# Mutating a nanobody against a fructose-specific EIIB protein

The target is the fructose-specific EIIB component of the Bacillus subtilis phosphotransferase system (PTS): MMNIVLARIDDRFIHGQILTRWIKVHAADRIIVVSDDIAQDEMRKTLILSVAPSNVKASAVSVSKMAKAFHSPRYEGVTAMLLFENPSDIVSLIEAGVPIKTVNVGGMRFENHRRQITKSVSVTEQDIKAFETLSDKGVKLELRQLPSDASEDFVQILRNVTK

The starting binder is a 126-residue nanobody: QVQLQESGGGLVQAGGSLRLSCAASGRVSSNYQYGWYRQAPGKEREFVATITRDGSTYYADSVKGRFTISRDNAKNTVYLQMNSLKPEDTAVYYCAAEDPQDLMDPLKNPADADYWGQGTQVTVSS

Co-folded model of the target and the binder:
């Protein structure tokens, strides 16, 4: 099975020193963007992947393809960081049989239809439901921008703001 | 859904040649990789050759230098040119396809295939 060392929500995906620091901490072989929308959008995929560091393989795949790859002997011993744009794709991946114990909530950009939860995280109602589903499945949700930052309990923060 | 149909099998004498074709239809794209596999009676299905999206080719050691895989994306067709055939090449030959998306590792393990053809018999007589 593929070794998933980080599952991070960051809808800017591969950007700046934030991702580079996470790659170094985990010594990841691959960055895999997991999104049905991006997997089908060749222009977005190309733009997102073009900024990847040259020393790591970067890919963008559908949820179902990620699930198949996770179980494939082809990727035995491969160390991967998974990037998601939303929590719903993570719920789908878990339901497809990929065990994820911890989700790093890094960033979800503010937009007019989103509710701001923290300085870096804004969500839709669908996102709130997905985060609650992850919590109900026993997934630990941490708010943490950089590896050097303290980990905060994102579920507690979310419930306090949305109450 | 992708459908694969092999053709070109038959009976040939040792040292002869055959060309197999695999026509892909349905929701096919140029991103697909294709492979040829074979299964002799009482044996497991084994890898023969694969061709990636970018045209890179890979072969089992037992067929290197004798077999050539190629693809024609305009026709959604994959070919296996088999030269210098040996009785040991006798098997049912299967075409397989995978949508690798951006995971571009070559299709070699049969468990990684998304779609399979029905197979075509190749018999090499001595």
């Amino acid at each position: 099975m593929m070794n998933i060392v980080l599952a991070r929500i960051d809808d800017r995906f591969i950007h700046g020193q934030i991702l580079t620091r996470w790659i170094k901490v985990h010594a990841a072989d691959r960055i895999i963007v997991v999104s049905d929308d991006i997997a089908q959008d060749e222009m977005r995929k190309t733009l997102i992947l073009s900024v990847a560091p040259s020393n790591v393989k970067a890919s963008a795949v559908s949820v179902s393809k990620m699930a198949k790859a996770f179980h494939s002997p082809r990727y035995e011993g491969v160390t991967a960081m998974l990037l998601f744009e939303n929590p719903s794709d993570i719920v789908s991946l878990i339901e497809a049989g990929v065990p994820i114990k911890t989700v790093n909530v890094g960033g979800m950009r503010f937009e007019n239809h989103r509710r701001q939860i923290t300085k870096s995280v804004s969500v839709t109602e669908q996102d709130i439901k997905a985060f609650e589903t992850l919590s109900d499945k026993g997934v630990k949700l941490e708010l943490r921008q950089l590896p050097s930052d303290a980990s905060e309990d994102f579920v507690q923060i979310l419930r306090n703001v949305t109450k | 859904q992708v459908q694969l149909q092999e053709s070109g099998g038959g009976l040939v004498q040792a040292g002869g040649s055959l060309r197999l074709s695999c026509a892909a239809s349905g929701r096919v794209s140029s991103n697909y990789q294709y492979g040829w596999y074979r299964q002799a009676p009482g044996k497991e299905r084994e890898f023969v050759a694969t061709i990636t999206r970018d045209g890179s080719t890979y072969y089992a050691d037992s067929v290197k230098g004798r077999f050539t895989i190629s693809r024609d994306n305009a026709k959604n067709t994959v070919y296996l040119q088999m030269n210098s055939l040996k009785p040991e090449d006798t098997a049912v030959y299967y075409c397989a396809a995978e949508d690798p998306q951006d995971l571009m590792d070559p299709l070699k393990n049969p468990a990684d295939a998304d779609y399979w053809g029905q197979g075509t018999q190749v018999t090499v007589s001595s």

All structures and binding effects here are computed, not measured. Numbering runs sequentially along each chain, without an antibody scheme.

The site on the target spans a strand (S59 to V61), a helix bearing K65 and K68, and a loop (S72 to Y75). R30, K45 and R74 add to its positive charge. The binder meets it with CDR3, its third complementarity-determining loop, which is rich in acidic residues. Each mutant is a variant of the binder, built on the best design so far.

## D105->G

The binder's D105 forms a salt bridge with target R30, rests against R74 and Y75, and hydrogen-bonds to Y75. With D105->G, predicted binding seems weaker than for the starting design. Glycine hydrogen-bonds to target R74 and Y75 through its backbone, which probably does not repay the loss of the side chain.

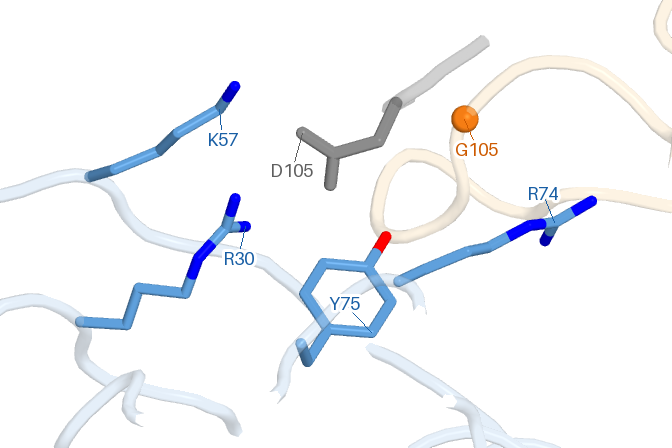
D105->G, with the old side chain in gray, the new residue in orange, and target R30, K57, R74 and Y75 in blue. Here and below, any dashes link polar atoms that lie close in one sampled model; only those that persist from model to model count as bonds in the text.

## D105->P

Proline replaces the same aspartate, the partner of target R30. If this mutation were made, binding would be expected to stay about the same. P105 leans on target R74, while binder L103 gains contacts with target I32, A69 and Y75. These may offset the lost polar contacts, but the starting design stays.

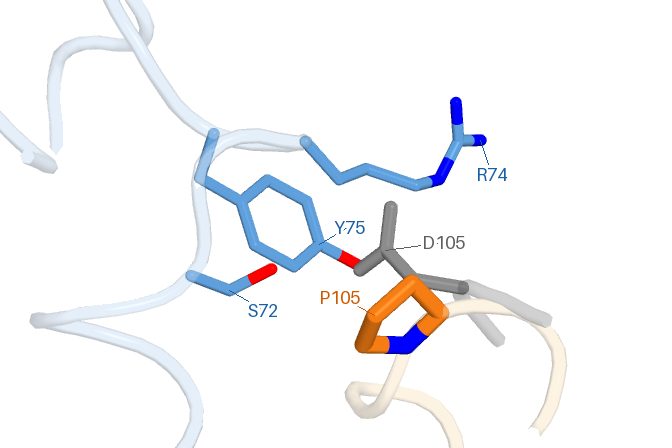
D105->P near target S72, R74 and Y75, with the old binder overlaid on the new pose.

## Y32->F and D105->G

The binder's Y32, in CDR1, has no steady target contact, whereas D105 touches target R30, R74 and Y75. This mutant's predicted affinity comes out about even with the starting design, and it is not kept. F32 makes no steady contact either, and the backbones of binder M104 and G105 bond to target Y75 and R74, respectively. Since glycine alone does worse, F32 seems to compensate indirectly.

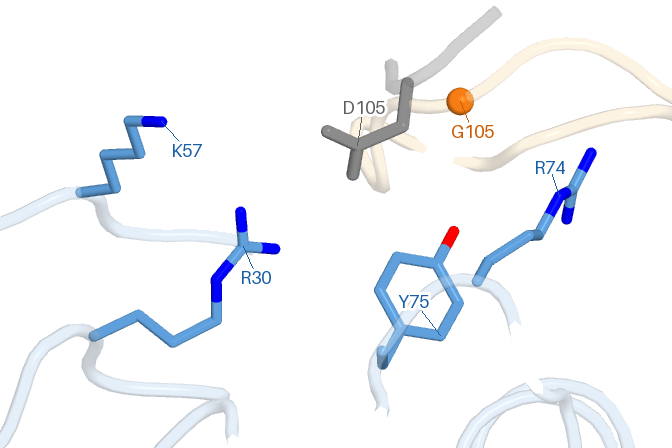
D105->G with target R30, K57, R74 and Y75.

## A111->R

The binder's A111 only grazes target K68. With A111->R, modelled binding appears diminished. The arginine finds no steady partner, and hydrogen bonds to target K68 and Y75 disappear elsewhere. Extra positive charge plausibly suits this basic surface poorly.

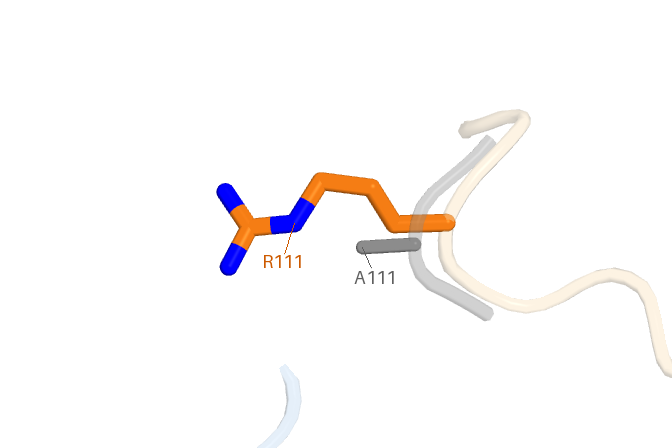
A111->R, with no target residue close enough to draw.

## Q101->D and N109->I

The binder's Q101 lies against target V61 and K65 and hydrogen-bonds to S62, while binder N109 brushes target P73. The predicted outcome of changing both is a large loss. No reliable bound arrangement emerges. Aspartate may be too short to stand in for glutamine, but the mutations' effects cannot be separated.

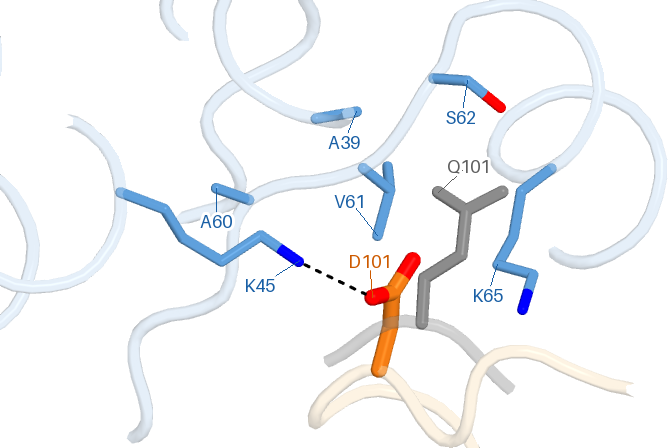
Q101->D among target A39, K45, A60, V61, S62 and K65.

## D105->Y

Tyrosine takes the place of the aspartate beside target R30, R74 and Y75. In silico, this should sharply lower affinity. The binder has no dependable placement, perhaps because a bulky ring cannot fit where the aspartate sits.

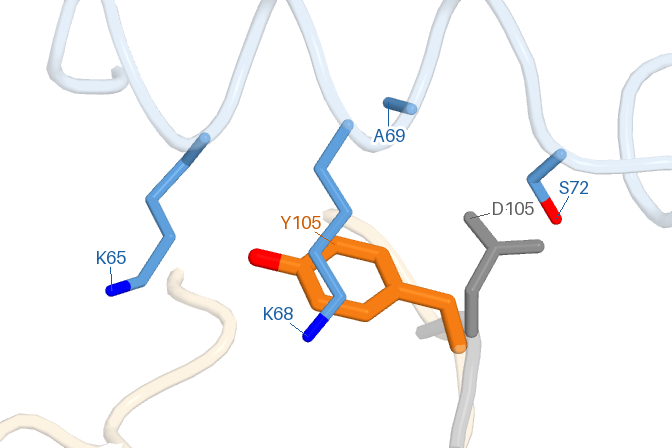
D105->Y near target K65, K68, A69 and S72, with the old binder overlaid on the new pose.

## D105->P and L107->M

This mutant changes D105, the partner of target R30, and L107, which lightly touches target R74. Predicted binding seems weaker than for the starting design. P105 contacts target R74 and Y75 and M107 stays marginal, while hydrogen bonds to target S62, A60 and K68 are lost. Proline alone is neutral, so methionine is the likely cost in this pairing.

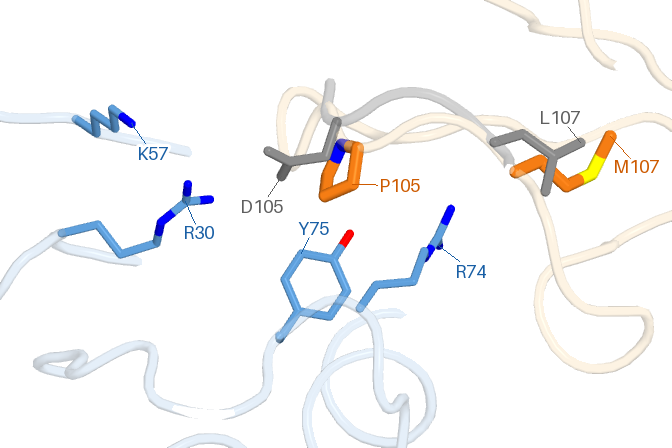
D105->P and L107->M with target R30, K57, R74 and Y75.

## D105->I

Branched, nonpolar isoleucine replaces the aspartate that pairs with target R30. Binding would probably be compromised, according to the prediction. The binder shifts, setting I105 against target K68, A69, S72 and Y75 and breaking the salt bridge from binder E98 to target R74. The new packing apparently does not make up for the displaced contacts.

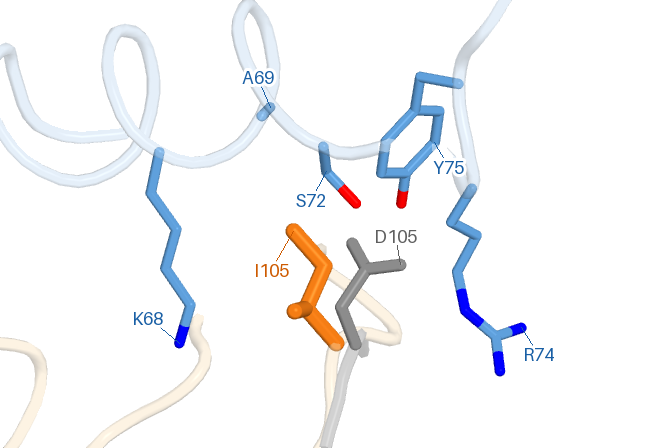
D105->I near target K68, A69, S72, R74 and Y75, with the old binder overlaid on the new pose.

## Q101->D and L107->P

The binder's Q101 engages target V61, S62 and K65, and its L107 skims target R74. This mutant's computed affinity comes out far behind the starting design. No convincing complex forms. Both mutants containing Q101->D fare badly, casting suspicion on the shorter side chain, though proline could also distort the loop.

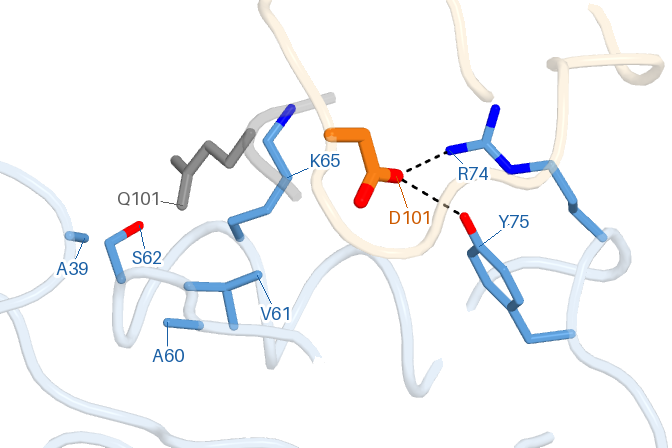
Q101->D with target A39, A60, V61, S62, K65, R74 and Y75.

## M104->K and D105->G

The binder's M104 has no steady contact, while its neighbor D105 touches target R30, R74 and Y75. With both mutations, predicted binding appears enhanced, and this becomes the best design so far.

The K104 backbone hydrogen-bonds to target Y75, G105 hardly reaches target R74, and binder D114 gains a salt bridge to target K65. Comparison with D105->G alone credits the lysine, at least beside glycine. The contacts do not explain why, since the same gains occur in the neutral mutant combining Y32->F and D105->G.

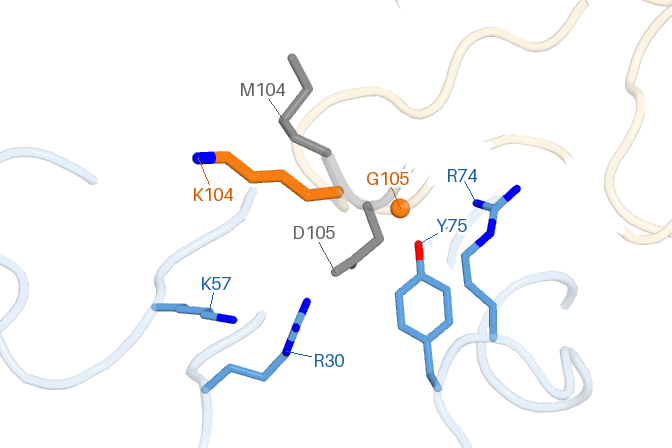
M104->K and D105->G with target R30, K57, R74 and Y75.

## Y32->F and T52->D

Neither Y32 nor T52, in the binder's CDR1 and CDR2, touches the target steadily. The predicted outcome is essentially no change, and the pair is not kept. The new residues also lack steady contacts, and the loss of contacts from binder L103 and P106 seems tolerated.

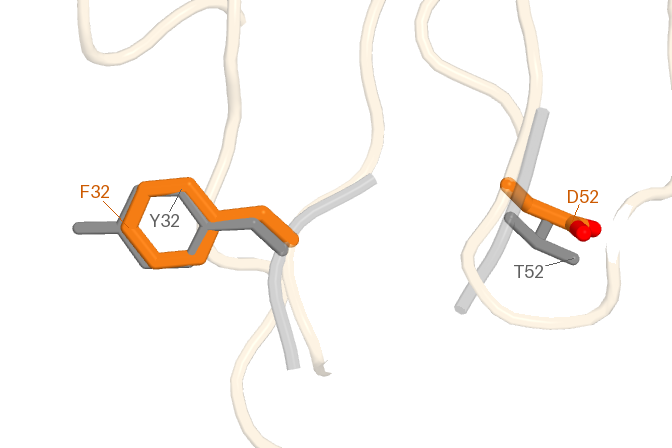
Y32->F and T52->D, with no target residue near enough to show.

## Q101->E

Glutamate replaces the glutamine that contacts target V61, S62 and K65. In silico, this should leave affinity about the same, so Q101 stays. E101 reproduces the packing and hydrogen bonds. Reach and shape therefore seem to matter more here than charge.

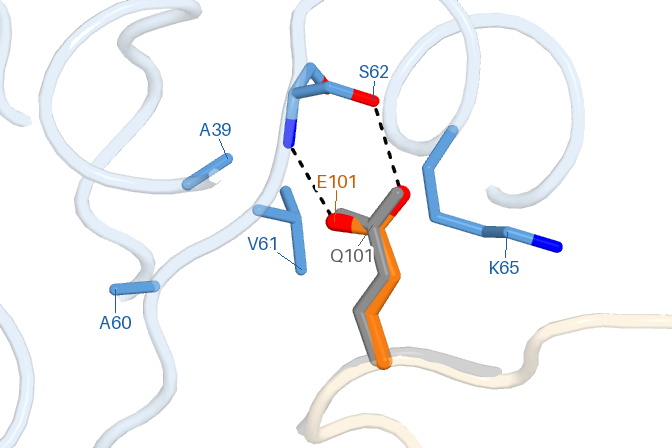
Q101->E among target A39, A60, V61, S62 and K65.

## D112->S

The binder's D112 hydrogen-bonds to target S72 and lies against R74, forming a salt bridge. With serine, predicted binding seems far weaker than for the best design so far. The binder cannot be placed reliably. Short and uncharged, serine probably cannot hold the target's arginine as aspartate does.

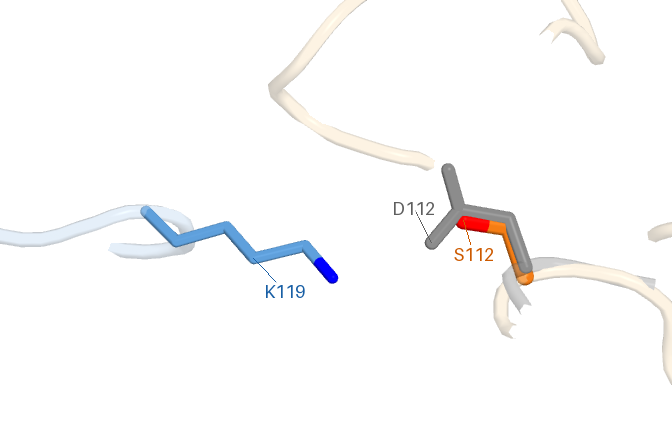
D112->S near target K119, with the old binder overlaid on the new pose.

## K104->F

The binder's K104 contacts target Y75 through a backbone hydrogen bond. If K104->F were made, binding would be expected to suffer. F104 keeps that bond, but its ring gains no steady packing, and hydrogen bonds to target A60 and R74 disappear elsewhere. The mutation may add hydrophobic surface without burying it.

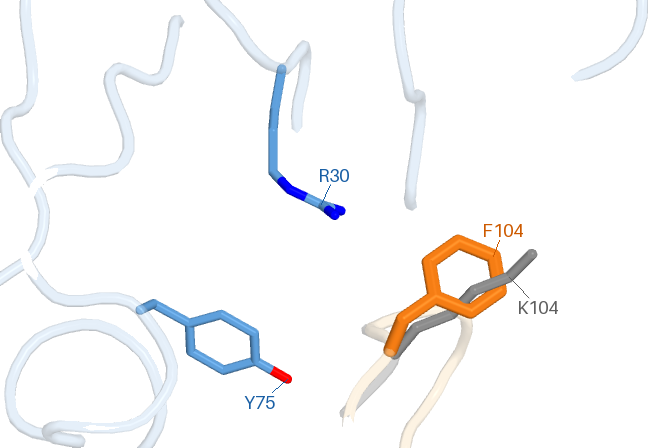
K104->F beside target R30 and Y75.

## E98->Q

The binder's E98 forms salt bridges with target K65 and R74. The glutamine mutant's predicted affinity comes out far behind the best design so far. Its position on the target is uncertain. Because glutamine is nearly the same size, the missing negative charge is the likely cause.

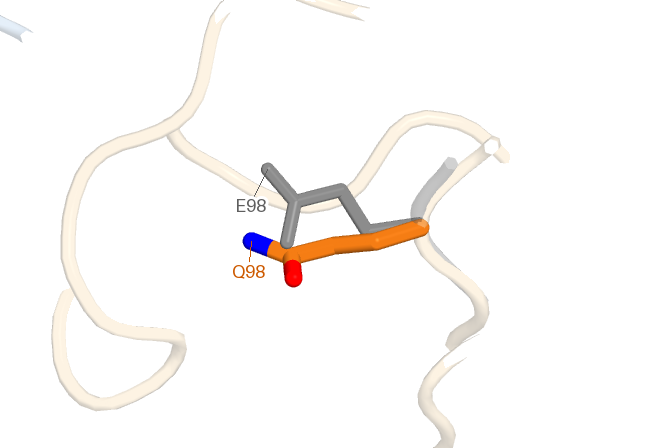
E98->Q, with the old binder overlaid on the new pose and no target residue close enough to draw.

## Y32->F

This mutation removes the hydroxyl from binder Y32, which has no steady target contact. Modelled binding appears slightly enhanced, so F32 joins K104 and G105 in the best design so far. F32 has no steady contact either, leaving the small gain unexplained by the interface.

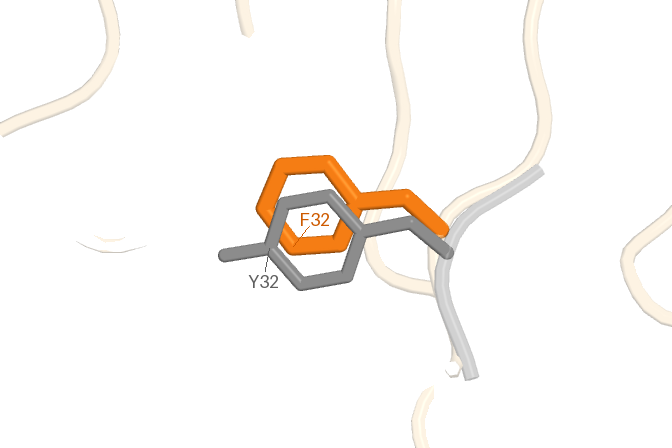
Y32->F, with no target residue within drawing distance.

## Q101->E and G105->K

The binder's Q101 contacts target V61, S62 and K65, and its G105 backbone now bonds to target R74. The computed outcome of this pair is a large loss. E101 retains its contacts and K105 presses against target R74 and Y75, but binder K104 loses its bond to that tyrosine. Since Q101->E alone is neutral in a similar background, the likelier cause is a long, positive lysine near target R30 and R74.

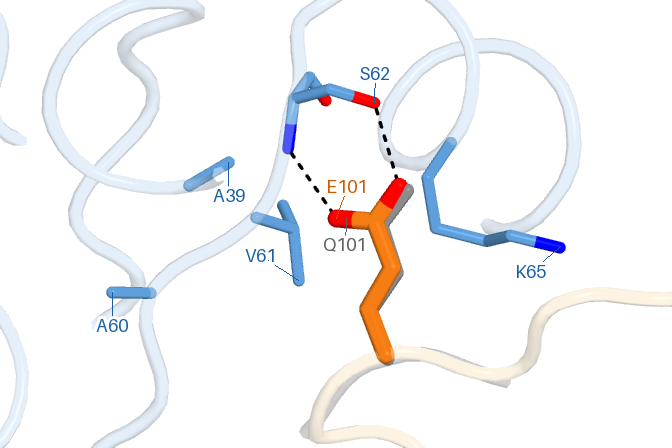
Q101->E with target A39, A60, V61, S62 and K65.

## K104->W

Tryptophan replaces the lysine whose backbone bonds to target Y75. In silico, this should raise affinity, and the mutation is carried forward. W104 keeps the backbone bond and settles against target R30, Y75 and V78. Its larger ring system probably reaches a patch that phenylalanine does not engage, and arginine, tyrosine and valine all make suitable neighbors for an aromatic face.

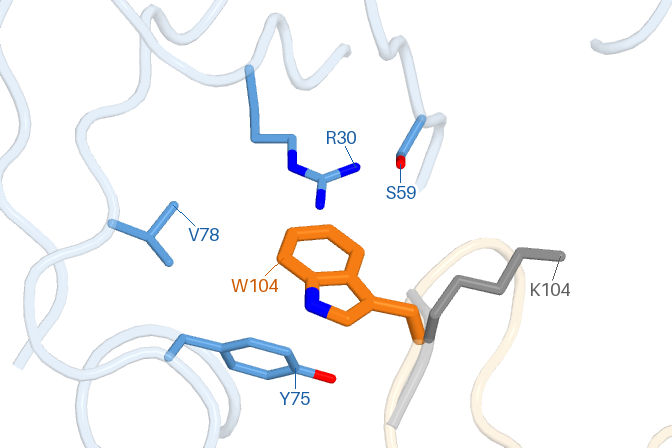
K104->W among target R30, S59, Y75 and V78.

## E98->D and D114->Q

The binder's E98 pairs with target K65 and R74, and its D114 with target K65 and K68. This mutant's predicted binding seems far weaker than for the best design so far. No trustworthy complex emerges. Shortening one acid and neutralizing the other probably disrupts the salt-bridge network, though neither mutation can be blamed alone.

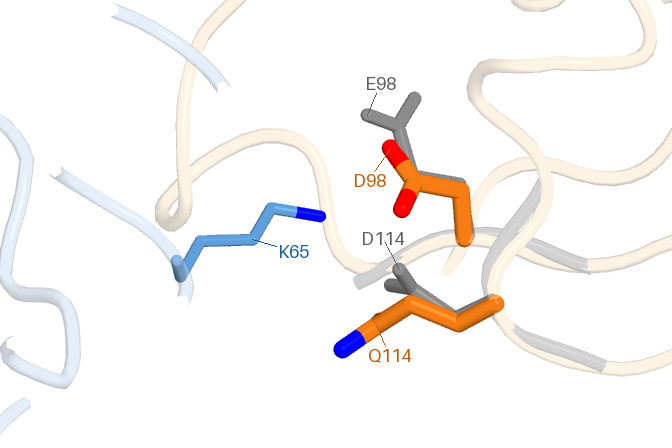
E98->D and D114->Q near target K65, with the old binder overlaid on the new pose.

## The final design

The best design overall carries Y32->F, M104->W and D105->G. It is predicted to bind far better than the starting design, with moderate confidence in the modelled interface.

Its sequence is: QVQLQESGGGLVQAGGSLRLSCAASGRVSSNFQYGWYRQAPGKEREFVATITRDGSTYYADSVKGRFTISRDNAKNTVYLQMNSLKPEDTAVYYCAAEDPQDLWGPLKNPADADYWGQGTQVTVSS

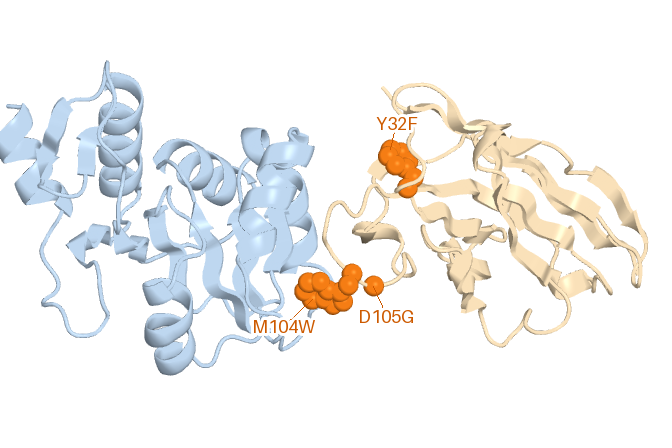
The final complex, with the target in pale blue, the binder in pale orange, and side chains that differ from the start as orange spheres.

## What this target wants from a binder

The predictions favor an acidic CDR3 facing the target's K65, K68 and R74. Binder E98 and D112 have the clearest support, and D114 belongs to the same network. Binder position 101 suits glutamine or glutamate, both long enough to reach target S62, while binder D102 and L103 lie along the target's strand.

At binder position 104, the predictions favor tryptophan against target R30, Y75 and V78, with phenylalanine a poor substitute. Glycine at 105 works beside lysine or tryptophan at 104, although it is a loss on its own. Phenylalanine at binder position 32 offers a slight, apparently indirect benefit.

The binder changes they disfavor are neutralizing E98 or D112, placing tyrosine, isoleucine or probably lysine at 105, and adding arginine at 111. Shortening Q101 to aspartate also looks risky, though that evidence comes only from paired mutations.